# Designing an antibody Fv against UPF0235 protein JCR33_10640

The target was UPF0235 protein JCR33_10640, from Alphaproteobacteria: MADANAFWRHVDDGLLLAVRVTPKASADRIEGPLSLDDGSVRLALKVRAVPDKGAANKAVEALIAKAFGVRKSDVAVTSGSTSRLKTVRIDGEPGALASRARTLVEP

The starting Fv, numbered sequentially along each chain, was: VH: EVQLVESGGGLIQPGGSLRLSCAASGLIIRETFMHWVRQAPGKGLEWVSVLRRRGRTFYADSVKGRFTISRNNSKNTLYLQMNSLRAEDTAIYYCARKKNLGFASWGQGTLVTVSS VL: DIQMTQSPSSVSASVGDRVTITCRASQGIDDALAWYQQKPGKAPQLLIYAASKLQSGVPPRFSGSGSGTDFTLTITSLQPEDFASYYCQQSLGQNTYTFGGGTKVEIK

Co-folded model of the target and the binder:
């Protein structure tokens, strides 16, 4: 069951994720859900990559692919390529991807 | 409005081959996951195969190695090449598209009969 | 693979009756379950997705419930046009989709 104000939503043949990326971090890792001032929720990510020449986007795609157990080619940043606030698409069975997304919010 | 129209079914002997087609309108096959689902006479539904929008393919164990799903994007048409056909492959074959987490669009089906 | 066990295999009922069809998954599938109606000679039509969400255009007398392994489709007031076969289908499994064996609803 999808939660209101979740960082993810179903689309045909996949999920869309709303993420917030901190580049130049000491590690590549997922920090969990983050509520923003406008009431929206994003998945907070840290990546070592600098925010230049698409390096951060590749790091985000790789981190998400590993977390969801999918191929890197199934994951793409679809908006916000030069912004810390990004939309990421994951191709796959929406129910299975949603089940995995729910485990990312569990402590 | 999505329409899916299957064709290419018929009567074939065991060991033979057939190619099914599914012409689509109201959706762009290249941008969706497209499926084949079959139903043996008087029996239930069995998923057969999926072609993902980026080209990955998956098959039910019962057809793996014998069936090949493919598409022609310029004709907006999905295909199922069925080789080494067996009597248990006898079924109505549907093409289908998922939306809203379920198979929301189906064709009318095409009958494949495999018998001596 | 996730097996789907659907019961009953058939039911006879009168117009106005409440009909309940159950589906059990061999392992937990969260809410990744759909229900379909199929009339003779026709393709299946989606009724319910995500266990309980009604597909657009489906009458509100149809409802779905359950999560995990046990799911129910209910028709609260059977109509003549509801004479059909009904199938559940799981969509949690990676690269596979498993249907239940079906339930034939017959009008007395």
């Amino acid at each position: 069951m999808a939660d209101a104000n979740a960082f993810w939503r179903h689309v045909d043949d996949g999920l869309l994720l709303a993420v917030r990326v901190t580049p130049k971090a000491s590690a590549d890792r997922i920090e969990g859900p983050l509520s923003l001032d406008d009431g929206s929720v994003r998945l907070a990510l840290k990546v070592r990559a600098v925010p230049d020449k698409g390096a951060a986007n590749k790091a985000v795609e790789a981190l998400i692919a590993k977390a969801f157990g999918v191929r890197k080619s199934d994951v793409a940043v679809t908006s916000g390529s030069t912004s810390r606030l990004k939309t990421v698409r994951i191709d796959g069975e929406p129910g299975a991807l949603a089940s995995r997304a729910r485990t990312l919010v569990e402590p | 409005e999505v329409q899916l129209v299957e064709s290419g079914g018929g009567l074939i002997q065991p060991g033979g081959s057939l190619r099914l087609s599914c012409a689509a309108s109201g959706l762009i096959i290249r941008e969706t996951f497209m499926h084949w689902v079959r139903q043996a006479p008087g029996k239930g539904l069995e998923w057969v195969s999926v072609l993902r929008r980026r080209g990955r393919t998956f098959y039910a164990d019962s057809v793996k190695g014998r069936f090949t799903i493919s598409r022609n994007n310029s004709k907006n048409t999905l295909y199922l090449q069925m080789n080494s056909l067996r009597a248990e492959d006898t079924a109505i074959y549907y093409c289908a598209r998922k939306k809203n987490l379920g198979f929301a669009s189906w064709g009318q089906g095409t009958l494949v009969t495999v018998s001596s | 693979d996730i097996q789907m066990t659907q019961s009953p295999s058939s039911v006879s009922a009168s117009v106005g009756d409440r009909v309940t069809i159950t589906c059990r998954a061999s392992q937990g599938i969260d809410d990744a379950l759909a229900w379909y109606q199929q009339k003779p000679g026709k393709a299946p039509q989606l009724l319910i997705y995500a266990a309980s969400k009604l597909q657009s255009g489906v009458p509100p007398r149809f409802s779905g419930s359950g999560s995990g392994t046990d799911f129910t489709l209910t028709i609260t007031s059977l109509q003549p046009e509801d004479f059909a076969s009904y199938y559940c289908q799981q969509s949690l499994g990676q690269n596979t989709y498993t249907f239940g064996g079906g339930t034939k609803v017959e009008i007395k």

All structures and changes in binding described here were predicted, not measured.

## The second and third heavy-chain loops

The first mutant was heavy-chain R52Y/L101Y. R52, in CDR-H2, had only grazed target D74, D91, G92 and E93, while L101, in CDR-H3, had rested against target H10 and P94. Predicted recognition of the target was far poorer, and the starting design remained the baseline. No reliable bound arrangement emerged. Tyrosine may have been too bulky for the leucine's place, but the two mutations could not be judged separately.

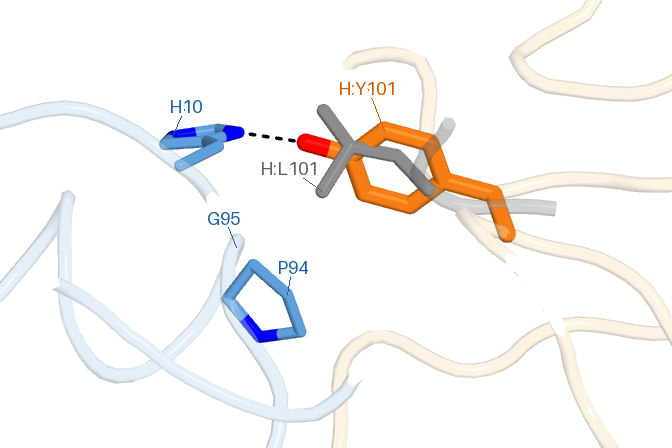
Heavy-chain L101Y beside target H10, P94 and G95, with the old side chain in gray, the new one in orange and target residues in blue. The close-ups each come from a single predicted structure, whose polar contacts are dashed; some don't hold up in repeat predictions, and the text doesn't count them.

Heavy-chain R54K changed a CDR-H2 arginine that had hydrogen-bonded to the backbone of target S73. The modelled interface was plausibly more stable, and this mutant became the baseline. Lysine kept both the hydrogen bond and the positive charge. Its slimmer tip may have fitted more easily, though the contacts did not explain the gain.

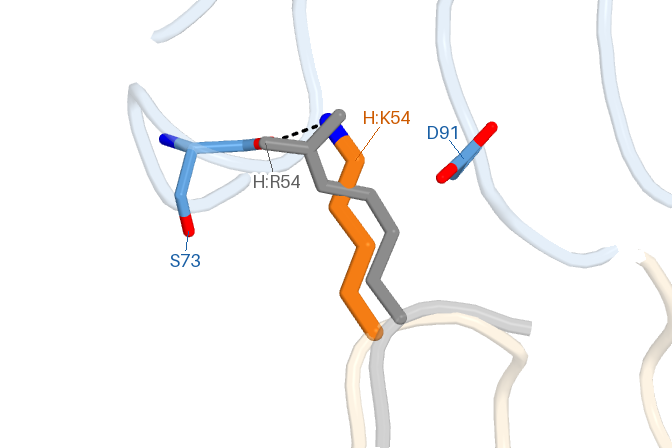
Heavy-chain R54K with target S73 and D91.

Heavy-chain K54R/L101A restored the arginine that bonded to target S73 and shortened the leucine lying against H10 and P94. Predicted affinity went down sharply, and the baseline stayed. The complex could not be modelled with confidence. Since this mutant differed from the starting design only by L101A, the likely main cause was the loss of leucine's hydrophobic packing.

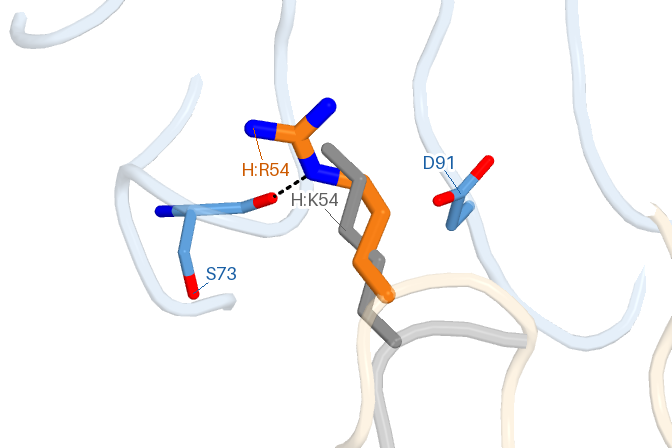
Heavy-chain K54R with target S73 and D91.

## Target E93 and the neighboring helix

In heavy-chain K98R/light-chain D30E, both mutations preserved charge. K98, in CDR-H3, had formed a salt bridge with target E93. D30, in CDR-L1, had hydrogen-bonded to S99 and paired with R102 on a target helix. This binder was expected to engage the target more tightly than the baseline did, and both mutations were carried forward. The new residues kept the same partners, and heavy-chain R53 gained packing against target R89. Longer side chains may have reached their partners more comfortably, but neither mutation could be credited alone.

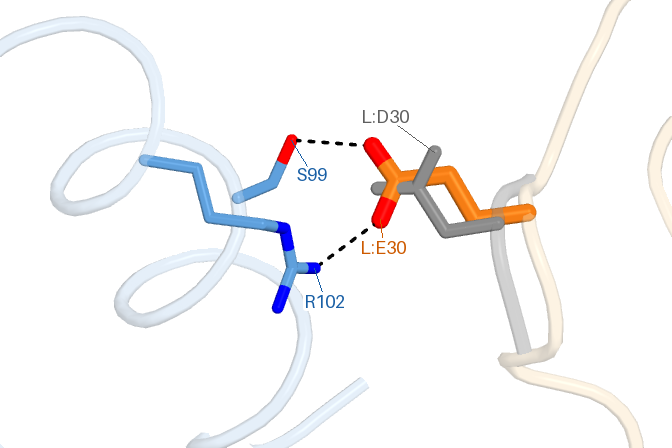
Light-chain D30E with target S99 and R102.

Heavy-chain F33E/light-chain S91E introduced acids in CDR-H1 and CDR-L3. F33 had lain against target D13, D91 and G92, with its backbone hydrogen-bonded to D13, and S91 had pressed against target E93. The computed result was a binder much less able to bind, so the pair was dropped. The Fv had no dependable placement on the target. Both glutamates would have faced acidic residues, so charge repulsion and loss of the aromatic ring were plausible causes.

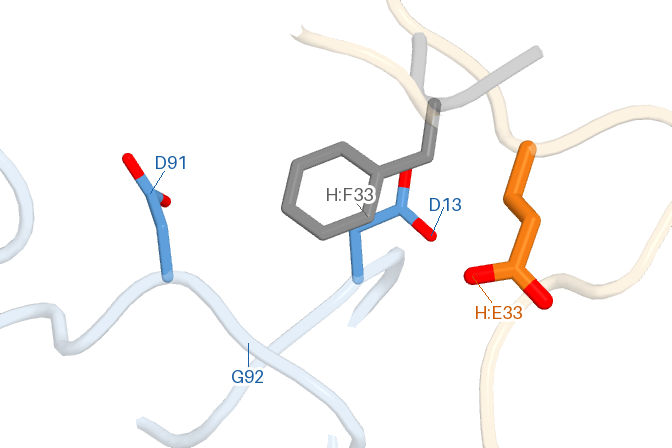
Heavy-chain F33E with target D13, D91 and G92.

Light-chain D31S/L92D altered residues with only faint contacts: D31, in CDR-L1, with target M1, and L92, in CDR-L3, with G95, A96 and S99. Modelled recognition was much poorer, and the baseline was kept. Again the bound position was uncertain. Aspartate may have been costly to shield from water against this uncharged stretch of helix, although D31S could also have contributed.

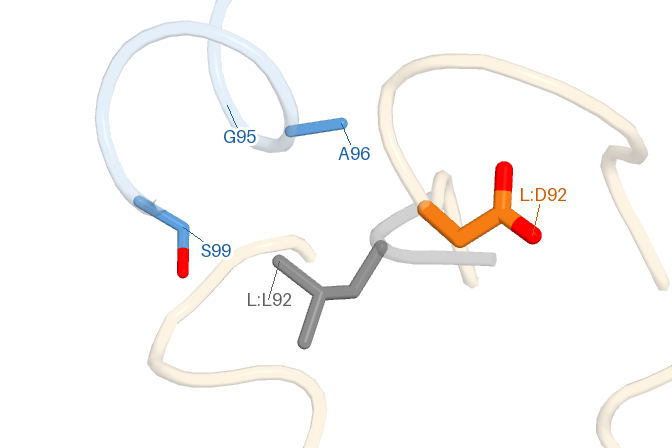
Light-chain L92D, laid onto the earlier design's pose, with target G95, A96 and S99.

Light-chain Q94L replaced a CDR-L3 glutamine that had no lasting contact with the target. The interface was predicted to be about as stable as before, and the mutation was not adopted. Leucine merely brushed target R100, suggesting that this position lay too far out for added hydrophobicity to matter.

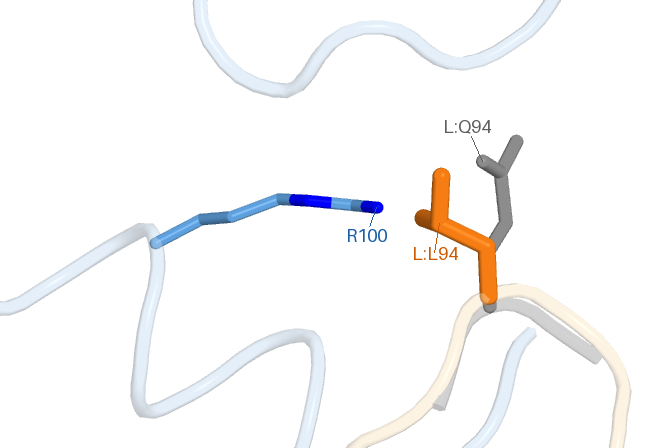
Light-chain Q94L with target R100.

Light-chain L92F enlarged the leucine that had skimmed target G95, A96 and S99. Computed affinity fell steeply, and leucine was retained. The ring made only faint contact with target E93, G95 and A96. Heavy-chain T32 gained a hydrogen bond to target D13, and light-chain Q94 reached E93 and A96, but heavy-chain K54 lost S73 and L101 lost H10. The ring probably shifted the whole Fv, showing how a lightly touching residue could still have little room to grow.

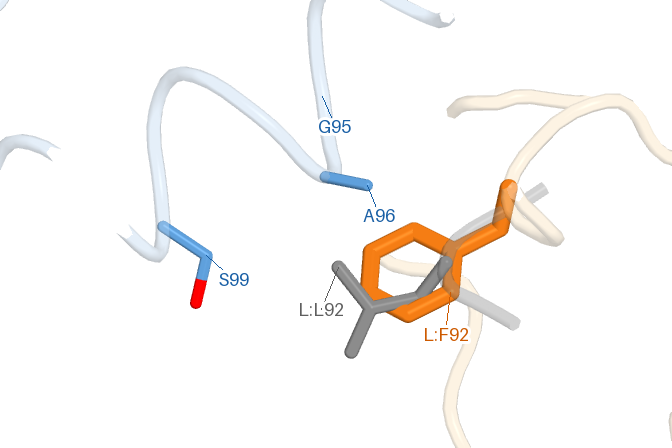
Light-chain L92F with target G95, A96 and S99.

## The regions around target S73 and H10

Heavy-chain K54D reversed the charge of the lysine bonded to the backbone of target S73. This binder was predicted to engage the target far less tightly than the baseline did, and it was set aside. Aspartate lost the hydrogen bond and sat close to target D74. Heavy-chain R53 also lost its packing on target R89 and D91, as did light-chain S91 on E93. Repulsion between the acids probably unsettled the wider interface.

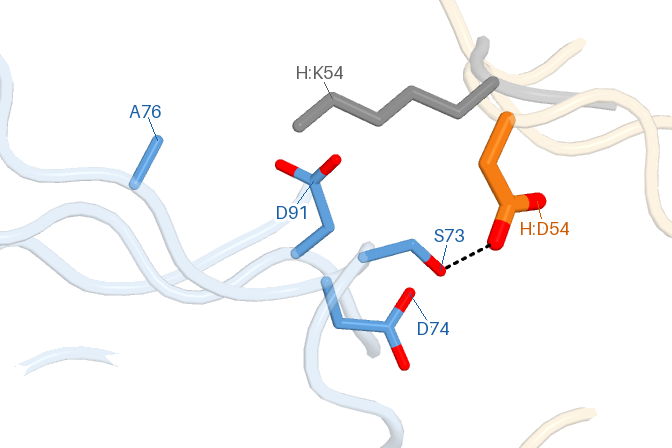
Heavy-chain K54D with target S73, D74, A76 and D91.

Heavy-chain N100Y placed a ring in CDR-H3 where asparagine had made slight contact with target D12. The modelled Fv was far less able to bind, leaving the baseline unchanged. Yet tyrosine both packed against target H10 and hydrogen-bonded to it. These contacts did not account for the loss, and they showed that new interactions were no guarantee of a better design.

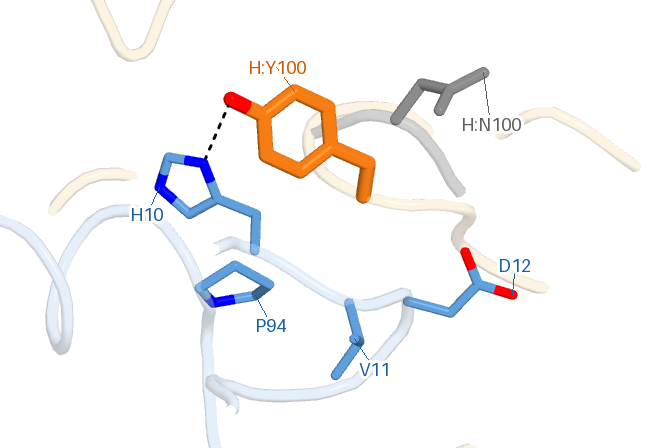
Heavy-chain N100Y with target H10, V11, D12 and P94.

Heavy-chain K54H put a shorter, mostly neutral residue in place of the lysine that reached target S73. Predicted recognition was much poorer, and lysine stayed. Histidine hydrogen-bonded to target D91 instead. Light-chain E30 gained packing on target S99, while heavy-chain R53 lost it on R89. Taken together, the residues tried at position 54 suggested a need for a long, positive side chain that could reach the S73 backbone amid nearby acids.

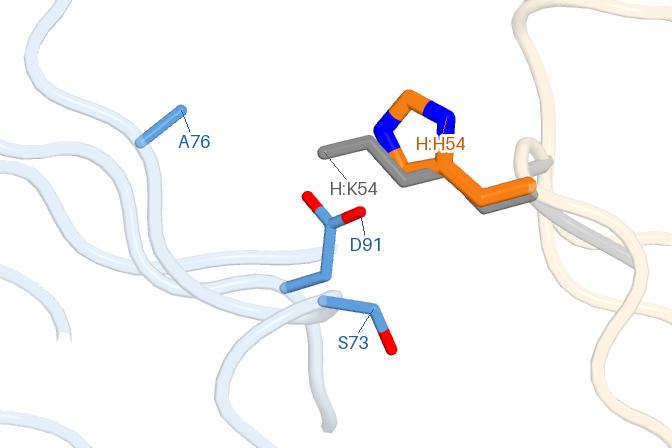
Heavy-chain K54H with target S73, A76 and D91.

## Target residues D91 to P94

Light-chain Y97R changed a CDR-L3 tyrosine that had both lain against target E93 and hydrogen-bonded to it. The computed interface was far less stable, and the mutation was discarded. Arginine formed a salt bridge with E93, but the ring's packing was gone, as was that of light-chain S91. New hydrogen bonds from heavy-chain T32 to target D13 and from the N100 backbone to D12 did not compensate, nor did light-chain E30 settling against S99. Already paired with heavy-chain R98, E93 probably benefited more from a close-fitting ring than from another positive charge.

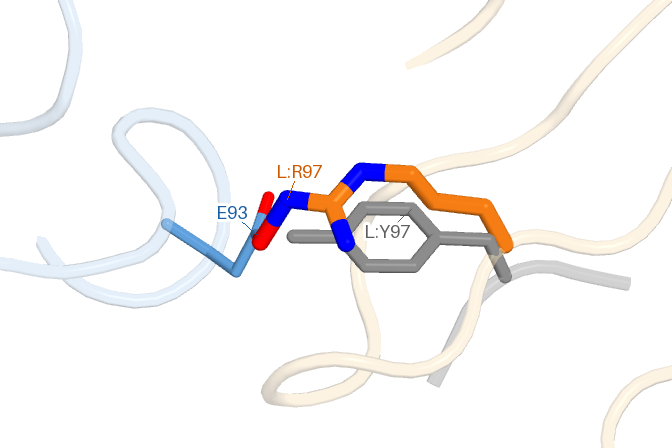
Light-chain Y97R with target E93.

Heavy-chain T32I/R52W changed two loosely engaged residues. T32, in CDR-H1, had grazed target D13, and R52 had grazed D74, D91, G92 and E93. Predicted affinity went up, and this mutant became the baseline. Isoleucine still only brushed D13, whereas tryptophan packed against D91 and G92. Glycine leaves its backbone exposed, which may have suited the flat indole ring. Neither mutation was tried alone, however, and tyrosine at position 52 had earlier fared poorly alongside L101Y, so an aromatic preference remained tentative.

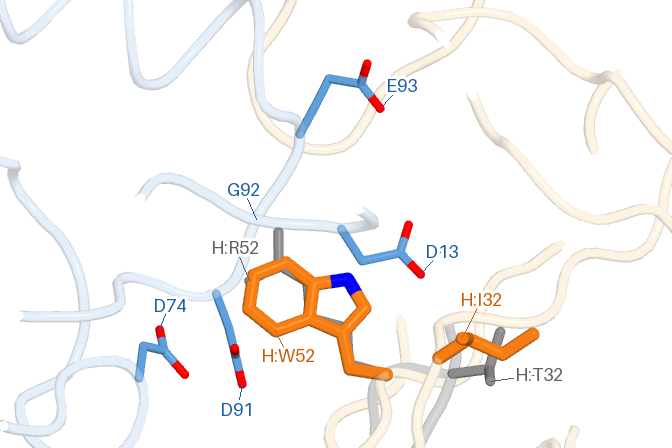
Heavy-chain T32I/R52W with target D13, D74, D91, G92 and E93.

Light-chain S91K lengthened the serine that sat against target E93. The binder was expected to engage the target much less tightly than the baseline did, and serine was kept. Lysine packed on E93 without forming a salt bridge, while heavy-chain R98 gained a salt bridge with target D13 and a hydrogen bond to the D12 backbone. The long, charged side chain may have crowded the site without finding an ionic partner.

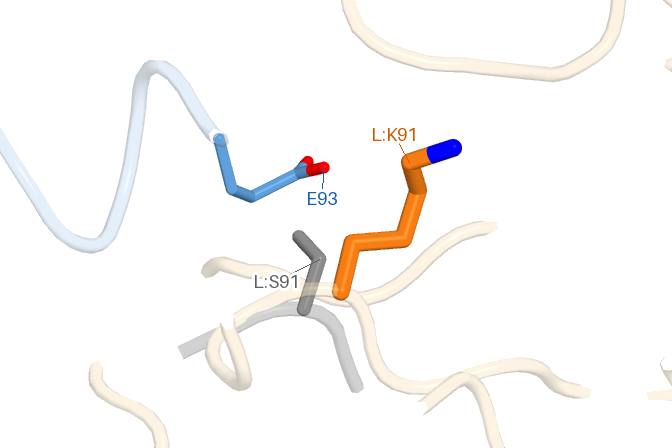
Light-chain S91K with target E93.

Light-chain D31L/S91N changed D31, which by then had no persistent target contact, and the same serine against E93. The modelled Fv was less able to bind, and neither mutation was carried forward. Leucine found no steady partner, and asparagine only skimmed target E93, G95 and A96. A need for a small residue at position 91 would fit this result and those with glutamate and lysine, though only lysine was tested alone.

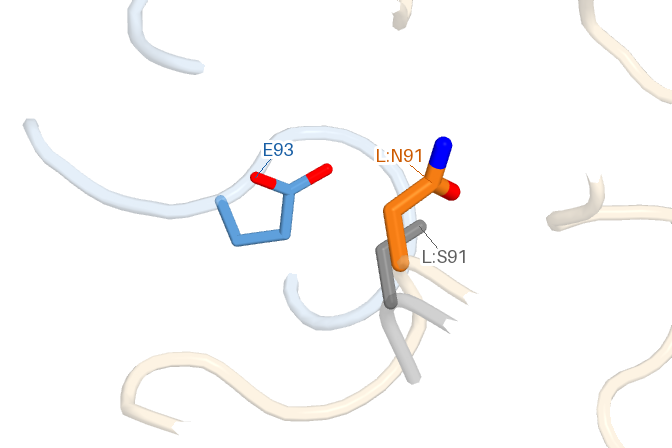
Light-chain S91N with target E93.

Heavy-chain L101G/light-chain Y97A removed the leucine side chain that lay against target H10 and P94 and the ring that held E93. Predicted recognition was far poorer, and the baseline stood. No trustworthy complex was obtained. Lost packing was the likely cause, consistent with earlier changes at both positions, but their shares could not be separated.

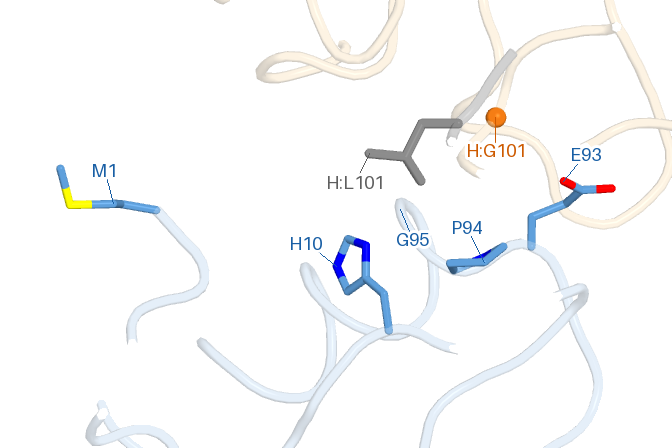
Heavy-chain L101G with target M1, H10, E93, P94 and G95.

## What the target favored

The best design carried heavy-chain T32I/R52W/R54K/K98R and light-chain D30E. Its interface was modelled with confidence, and it was predicted to bind far better than the starting Fv.

Its sequence was: VH: EVQLVESGGGLIQPGGSLRLSCAASGLIIREIFMHWVRQAPGKGLEWVSVLWRKGRTFYADSVKGRFTISRNNSKNTLYLQMNSLRAEDTAIYYCARRKNLGFASWGQGTLVTVSS VL: DIQMTQSPSSVSASVGDRVTITCRASQGIEDALAWYQQKPGKAPQLLIYAASKLQSGVPPRFSGSGSGTDFTLTITSLQPEDFASYYCQQSLGQNTYTFGGGTKVEIK

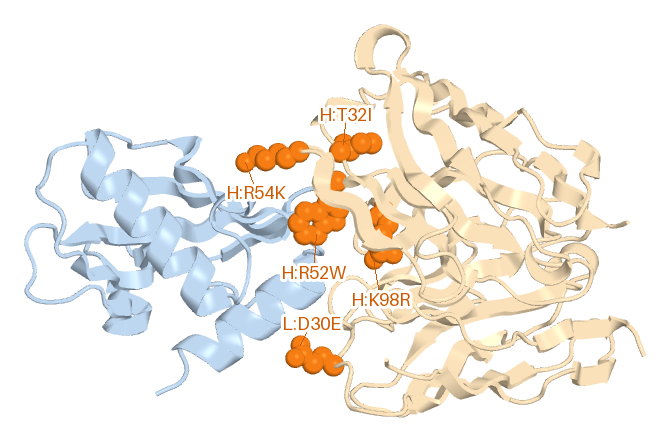
The whole final complex, with the target in pale blue, the binder in pale orange and side chains that differ from the start as orange spheres.

The predictions favored positive heavy-chain residues facing the target's acids: R53 with D91, R56 with D74, R98 with E93 and K99 with D12. Heavy-chain position 54 did best as lysine, reaching the S73 backbone. The target helix took the opposite charge, with light-chain E30 meeting S99 and R102.

Close packing appeared just as important. The favored design placed heavy-chain F33 and W52 over target D91 and G92, and heavy-chain L101 against H10 and P94. Target E93 was best served by a small light-chain S91 and an aromatic, hydrogen-bonding Y97.

The predictions argued against acids facing the acidic patch, extra bulk at light-chain 91 and 92 or heavy-chain 100, and replacing heavy-chain L101. They also argued against giving up a well-fitted side chain merely to bring another positive charge to target E93.